Interviewer: The target is allergen Asp f 15 from Aspergillus.

Target sequence: MKSFASALAVLSVFYSSALASPVEATTEAAEAAEAVSVSVSYDTVFDTGSQSIDTVSCSNLNYATFADIPGFPNIGGAPTVSGWGSPNCGKCYQLTYGSTSIYVTAIDAAPGGFNIAEAAMNSLTNNQAVALGRVTATYTEVDSSFCV

Starting binder: DEKKIKKIIKNILEGKFEKISLTKEIVQKIFKVIKEYLESKGKYEEYKKIKELYEKYKNEKFIPLSLRQELKYILGI

Predicted structure:
């Protein structure tokens, strides 16, 4: 029953050195998969840590206020959330603008694209949230451990 | 008259009410004012987008916090 773990370790050792350069290329390929375009705008309501979860579509999540949400203030509305209690509530999204990526927890519906905290938009845009107002970025869903 | 209508819409969307979330009643009032504005300007594509948003949210328990930013974007305010 324990030989199973040893076989996996041996295989990873043999191929990791031979694939070092291609493995780095697979990281580039993951970034190349950012063909899915989305609008990103901001609203300072998502910067407000005392804002009740009951004011958003994902009020079914087990949090009292925005400050309790993993990754706050990198939170916002996502176009993938269809309405109250959507199965996409609480999912983590990687947003990429140019060479910069951030991770945002979805807590609300958003009809026009992502609508995130100003602080999150500043992180995404090198402090240009107010100047830009709205940008075109790309998104993908990632594991929830990235939204911390 | 256009400037006056846009100012009314902007004031409503910028949260002159105590609550951040738009209620169903407030959404209906906003769409009425927006309809009059868009019809006066012949902006039928913008009206279609606004109508789709109204139909999507008219029966929802909660209106998304982001709806106000999307309405401002469609209207160019």
């Amino acid at each position: 029953m324990k030989s199973f773990a040893s076989a996996l370790a041996v295989l990873s050792v043999f191929y990791s050195s031979a694939l070092a350069s291609p493995v780095e290329a697979t990281t580039e390929a993951a970034e190349a998969a950012e063909a899915v375009s989305v609008s990103v705008s901001y609203d300072t309501v998502f910067d407000t840590g005392s804002q009740s979860i009951d004011t958003v579509s994902c009020s079914n999540l087990n949090y009292a206020t925005f400050a309790d949400i993993p990754g706050f203030p990198n939170i916002g509305g996502a176009p993938t959330v269809s309405g109250w209690g959507s199965p996409n509530c609480g999912k983590c999204y990687q947003l990429t603008y140019g060479s910069t990526s951030i991770y945002v927890t979805a807590i609300d519906a958003a009809p026009g694209g992502f609508n995130i905290a100003e602080a999150a938009m500043n992180s995404l845009t090198n402090n240009q949230a107010v100047a830009l107002g709205r940008v075109t970025a790309t998104y993908t869903e990632v594991d929830s451990s990235f939204c911390v | 008259d256009e400037k006056k209508i846009k100012k009314i819409i902007k004031n409503i969307l910028e949260g002159k009410f105590e609550k951040i979330s738009l209620t169903k009643e407030i959404v209906q009032k906003i769409f009425k004012v927006i309809k009059e504005y868009l019809e006066s300007k012949g902006k039928y594509e913008e009206y279609k987008k606004i109508k789709e948003l109204y139909e999507k949210y008219k029966n929802e328990k909660f209106i998304p916090l982001s709806l106000r930013q999307e309405l401002k974007y469609i209207l160019g305010i």

All structures and binding effects here are computed, and none has been tested experimentally.

What happens with the binder edits F62D+E70L?

Designer: F62 rests against target W84, while E70 touches target P111 and G112 and forms a salt bridge with R134. The pair is expected to reduce affinity sharply. No reliable binding arrangement emerges, and either edit could be responsible.

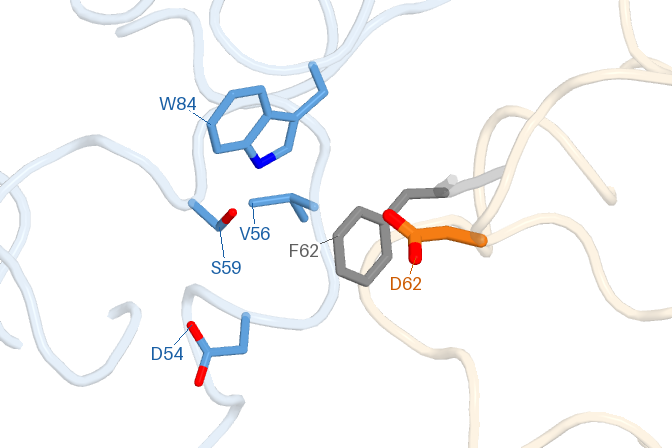
F62D overlaid on the baseline pose near target D54 and W84, with the old side chain gray, the new orange and target residues blue. The close-ups each come from a single predicted structure, whose polar contacts are dashed; the text follows the consensus of the predictions, so the two can differ.

Interviewer: What about K56M+L65K+Q69K?

Designer: K56 has no steady contact, L65 sits against target V45, F46 and V56, and Q69 hydrogen-bonds to target D43. This candidate is expected to hurt badly. Its placement is uncertain, perhaps because lysine brings charge into a hydrophobic patch.

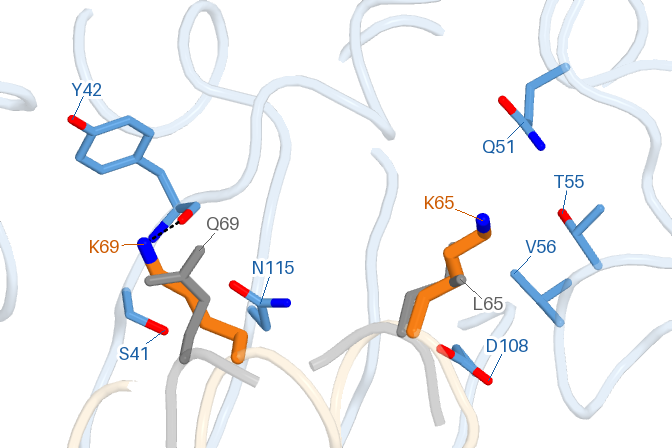
L65K+Q69K near target Y42, V56 and D108.

Interviewer: And Y57H+E70Q?

Designer: Y57, in binder helix 3, and E70, in helix 4, both touch target P111. Affinity is expected to fall steeply. No convincing complex forms, possibly reflecting a smaller ring, a lost negative charge, or both.

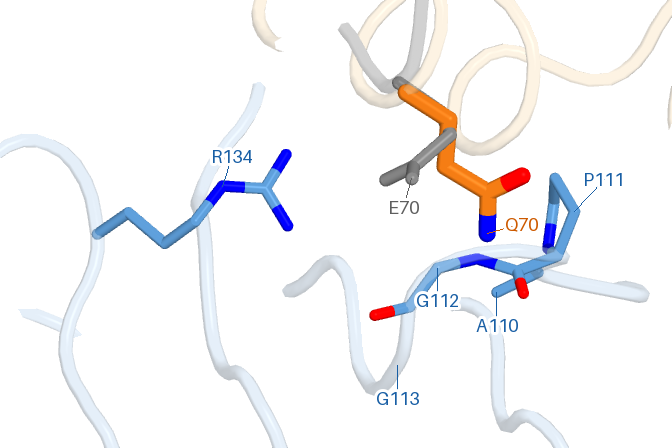
E70Q overlaid on the baseline pose near target P111 and R134.

Interviewer: What does P64R do?

Designer: P64, in the loop just before helix 4, lies against target A109. Replacing it is expected to hurt greatly. The binder has no dependable placement, suggesting that this spot needs proline's compactness or rigidity.

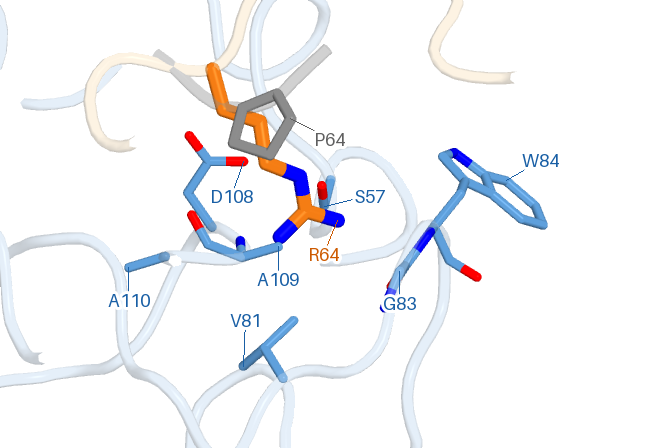
P64R overlaid on the baseline pose near target W84 and A109.

Interviewer: How about Y57M+P64E?

Designer: The original residues touch target P111 and A109, respectively. These edits are expected to reduce affinity substantially. Docking is again uncertain, consistent with a need for proline, though losing tyrosine may contribute.

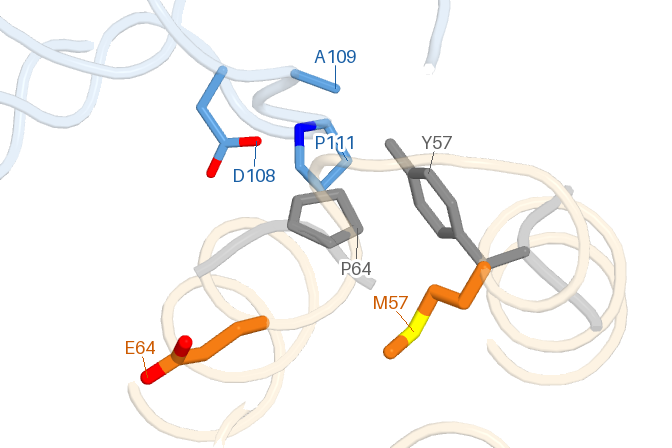
Y57M+P64E overlaid on the baseline pose near target A109 and P111.

Interviewer: And L65Y+E70Q?

Designer: L65 occupies the target's hydrophobic patch, and E70 pairs with target R134. The combination is expected to hurt, so the starting design remains the baseline. Y65 keeps the patch and adds hydrogen bonds to target Q51 and T55, but Q70 loses the salt bridge and its contact with target P111. Those losses may outweigh the gains.

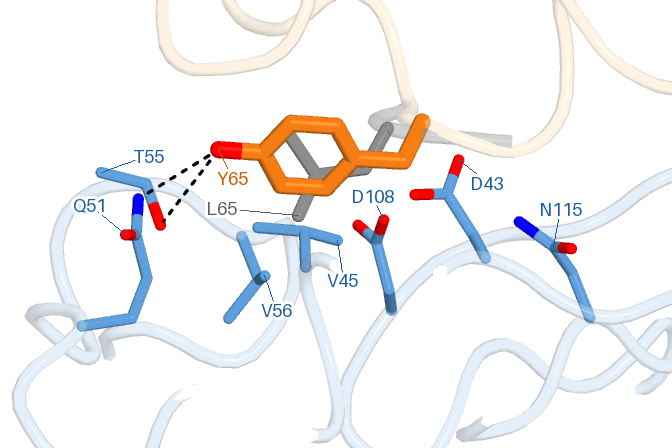
L65Y near target V45, Q51 and T55.

Interviewer: What comes of E60L+E70D?

Designer: Loop residue E60 only grazes target G83, while E70 meets target P111, G112 and R134. This pair is expected to enhance affinity and becomes the baseline. L60 settles against target P111, and the shorter D70 keeps just the salt bridge. Binder K56 replaces L53 against P111, Q69 gains contacts with target Y42 and R134, and L65 loses target V56. Covering proline with a nonpolar side chain while preserving the charge pair plausibly explains the gain.

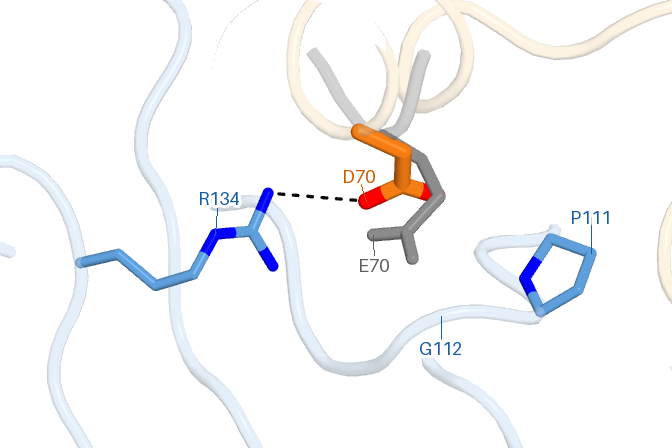
E70D near target P111, G112 and R134.

Interviewer: From there, what about K56V+F62W+S66F?

Designer: K56 touches target P111, F62 meets target W84, and S66 nestles against target A110 and N115. The edits are expected to hurt severely. No clear binding mode remains. Phenylalanine may be too bulky for the serine's site, but its effect isn't isolated.

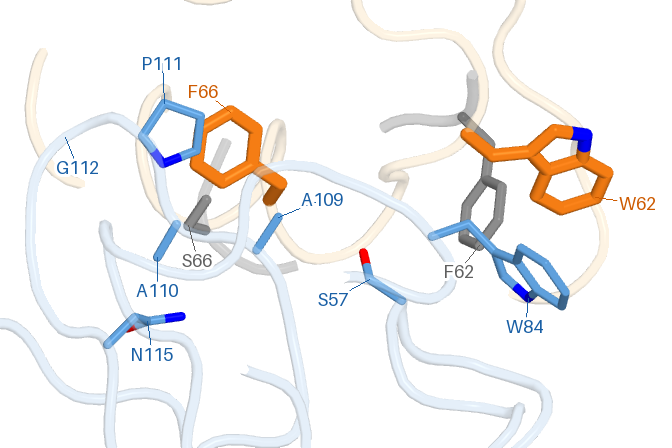
F62W+S66F overlaid on the baseline pose near target W84, A110 and N115.

Interviewer: And K19I+F62N+L65Y?

Designer: K19 brushes target D54, F62 leans on target W84, and L65 contacts target V45 and F46. Together they are expected to help, and all three enter the baseline. I19 has no steady partner and N62 only skims W84. Y65 keeps leucine's contacts, reaches target T55 and V56, and hydrogen-bonds to Q51. Tyrosine is the likeliest contributor, this time with binder position 70 still acidic, although the edits cannot be separated.

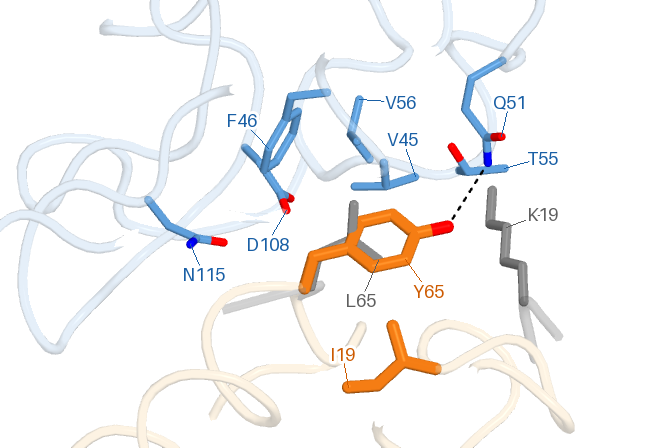
K19I+L65Y with target V45, F46, Q51 and T55.

Interviewer: What does K41E do?

Designer: K41, in binder helix 2, has no steady target contact. The edit is expected to enhance affinity and joins the baseline. Glutamate has no steady partner either, so the contacts don't explain this gain.

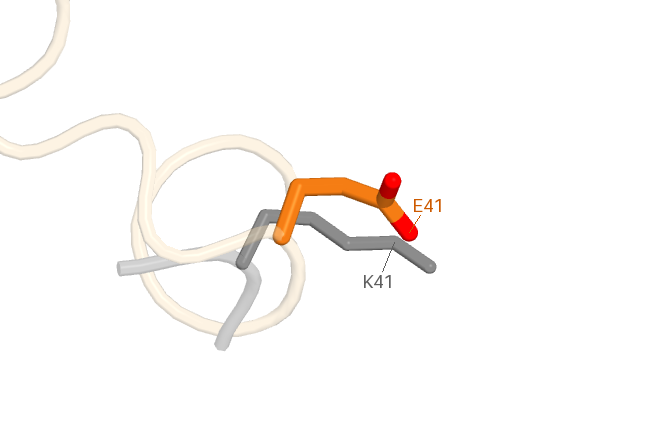
K41E, with no target residue close enough to draw.

Interviewer: How about Y57A?

Designer: Y57 lies against target P111. Alanine is expected to reduce affinity sharply. It scarcely reaches the proline, the binder shifts, and binder L60 loses P111 too, though some contacts form elsewhere. Aromatic rings stack well on proline, so tyrosine probably helps position the binder.

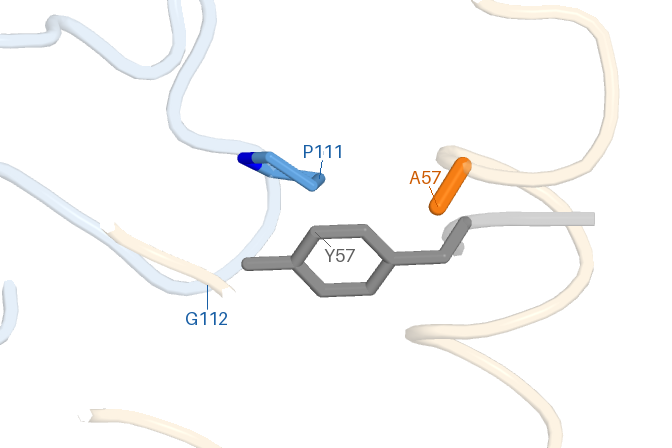
Y57A near target P111 and G112.

Interviewer: And I20D+Y65S?

Designer: Loop residue I20 touches target T55, as does Y65, which also spans the hydrophobic patch. This candidate is expected to hurt greatly. The binder moves, D20 has no steady contact, and S65 only hydrogen-bonds to target N115. Lost nonpolar coverage is the likely cost.

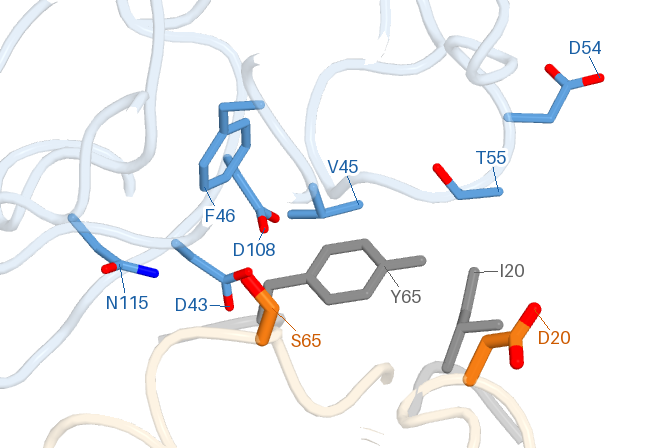
I20D+Y65S near target V45, F46, T55 and N115.

Interviewer: What about S66T+Y73W?

Designer: Both sit in helix 4, S66 against target A110 and N115, and Y73 against target R134. A large drop in affinity is expected. The replacements keep those partners, but the binder shifts and its Q69 stops packing against target D43. Extra bulk at either position may disturb the fit.

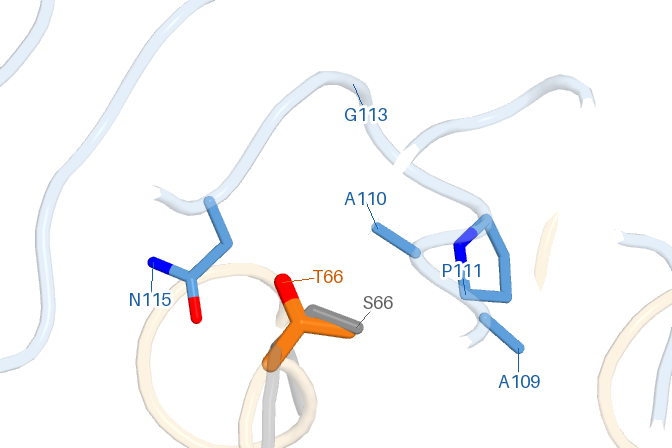
S66T near target A110 and N115.

Interviewer: How does N62W+Y73E fare?

Designer: In the current baseline, N62 rests on target W84 and Y73 on target R134. The pair is expected to hurt badly. Both contacts survive, and E73 even adds a salt bridge, while binder Q69 loses its backbone hydrogen bond to R134. These changes don't readily explain so large a loss.

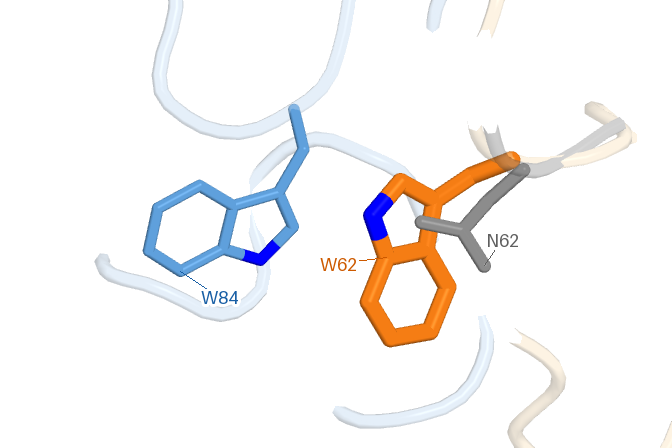
N62W beside target W84.

Interviewer: And P64A+Y65N?

Designer: P64 meets target A109, while Y65 covers the hydrophobic patch and hydrogen-bonds to target Q51. The edits are expected to reduce affinity steeply. No trustworthy complex emerges, perhaps because the loop loosens while its neighbor loses an aromatic ring.

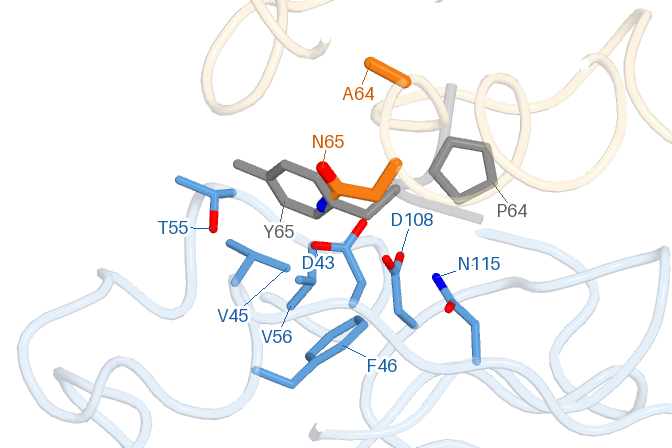
P64A+Y65N near target V45, F46 and D108.

Interviewer: What happens with Y57R+N62L+S66T?

Designer: Y57 touches target P111, N62 target W84, and S66 target A110 and N115. This set is expected to hurt severely. The binder's position is unresolved. Losing the ring at 57 would fit the Y57A result, though the other edits may contribute.

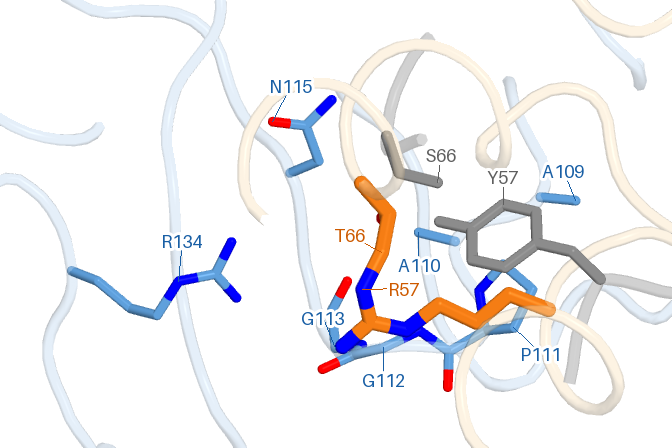
Y57R+S66T overlaid on the baseline pose near target A110, P111 and N115.

Interviewer: And N62H+Q69R+Y73N?

Designer: N62 contacts target W84, Q69 hydrogen-bonds to target D43, and Y73 lies along target R134. The candidate is expected to reduce affinity. In a shifted arrangement, H62 meets target V56, N73 has no steady contact, and R69 hydrogen-bonds to target S41 and nearby backbone. However, R69 also brings positive charge close to R134, and binder D70 loses its salt bridge, which may outweigh the new bonds.

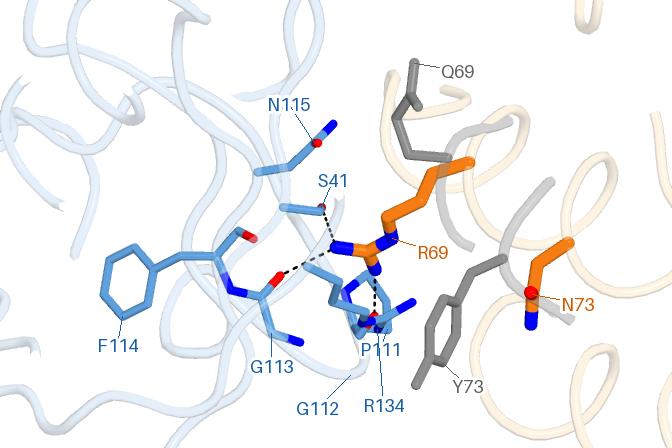
Q69R+Y73N near target S41, P111 and R134.

Interviewer: Which design comes out best overall?

Designer: The baseline carrying K19I+K41E+E60L+F62N+L65Y+E70D. It has a confidently modeled interface and is expected to bind far better than the starting design.

Final binder: DEKKIKKIIKNILEGKFEIISLTKEIVQKIFKVIKEYLESEGKYEEYKKIKELYEKYKNLKNIPYSLRQDLKYILGI

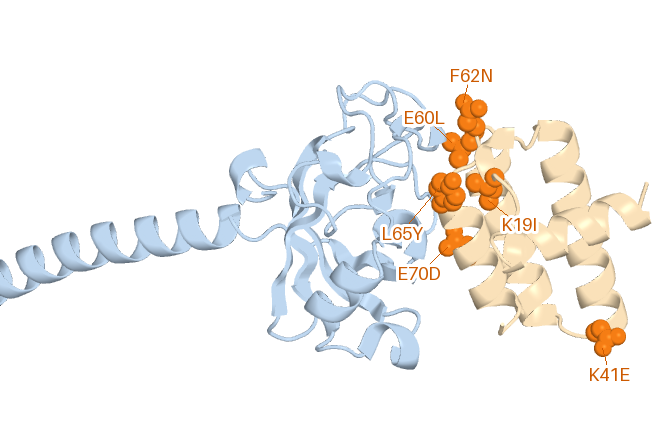
The final complex, with the target pale blue, the binder pale orange and side chains that differ from the start as orange spheres.

Interviewer: What does this target want from a binder?

Designer: The predictions favor an interface built around binder helix 4. Tyrosine at 65 covers target V45, F46, T55 and V56, with a hydrogen bond to Q51 and a backbone one to D108. A small serine at 66 fits against target A110 and N115. Binder R68 and Q69 engage target D43, while an acid at 70 and tyrosine at 73 hold target R134. Outside that helix, the predictions favor aromatic Y57 and nonpolar L60 against target P111, and P64 against target A109.

They disfavor removing binder Y57 or P64, each costly as a single edit. With less certainty, because the edits come in groups, they also argue against charged or small polar residues at binder position 65, extra bulk at 66, positive charge at 69 and a neutral residue at 70.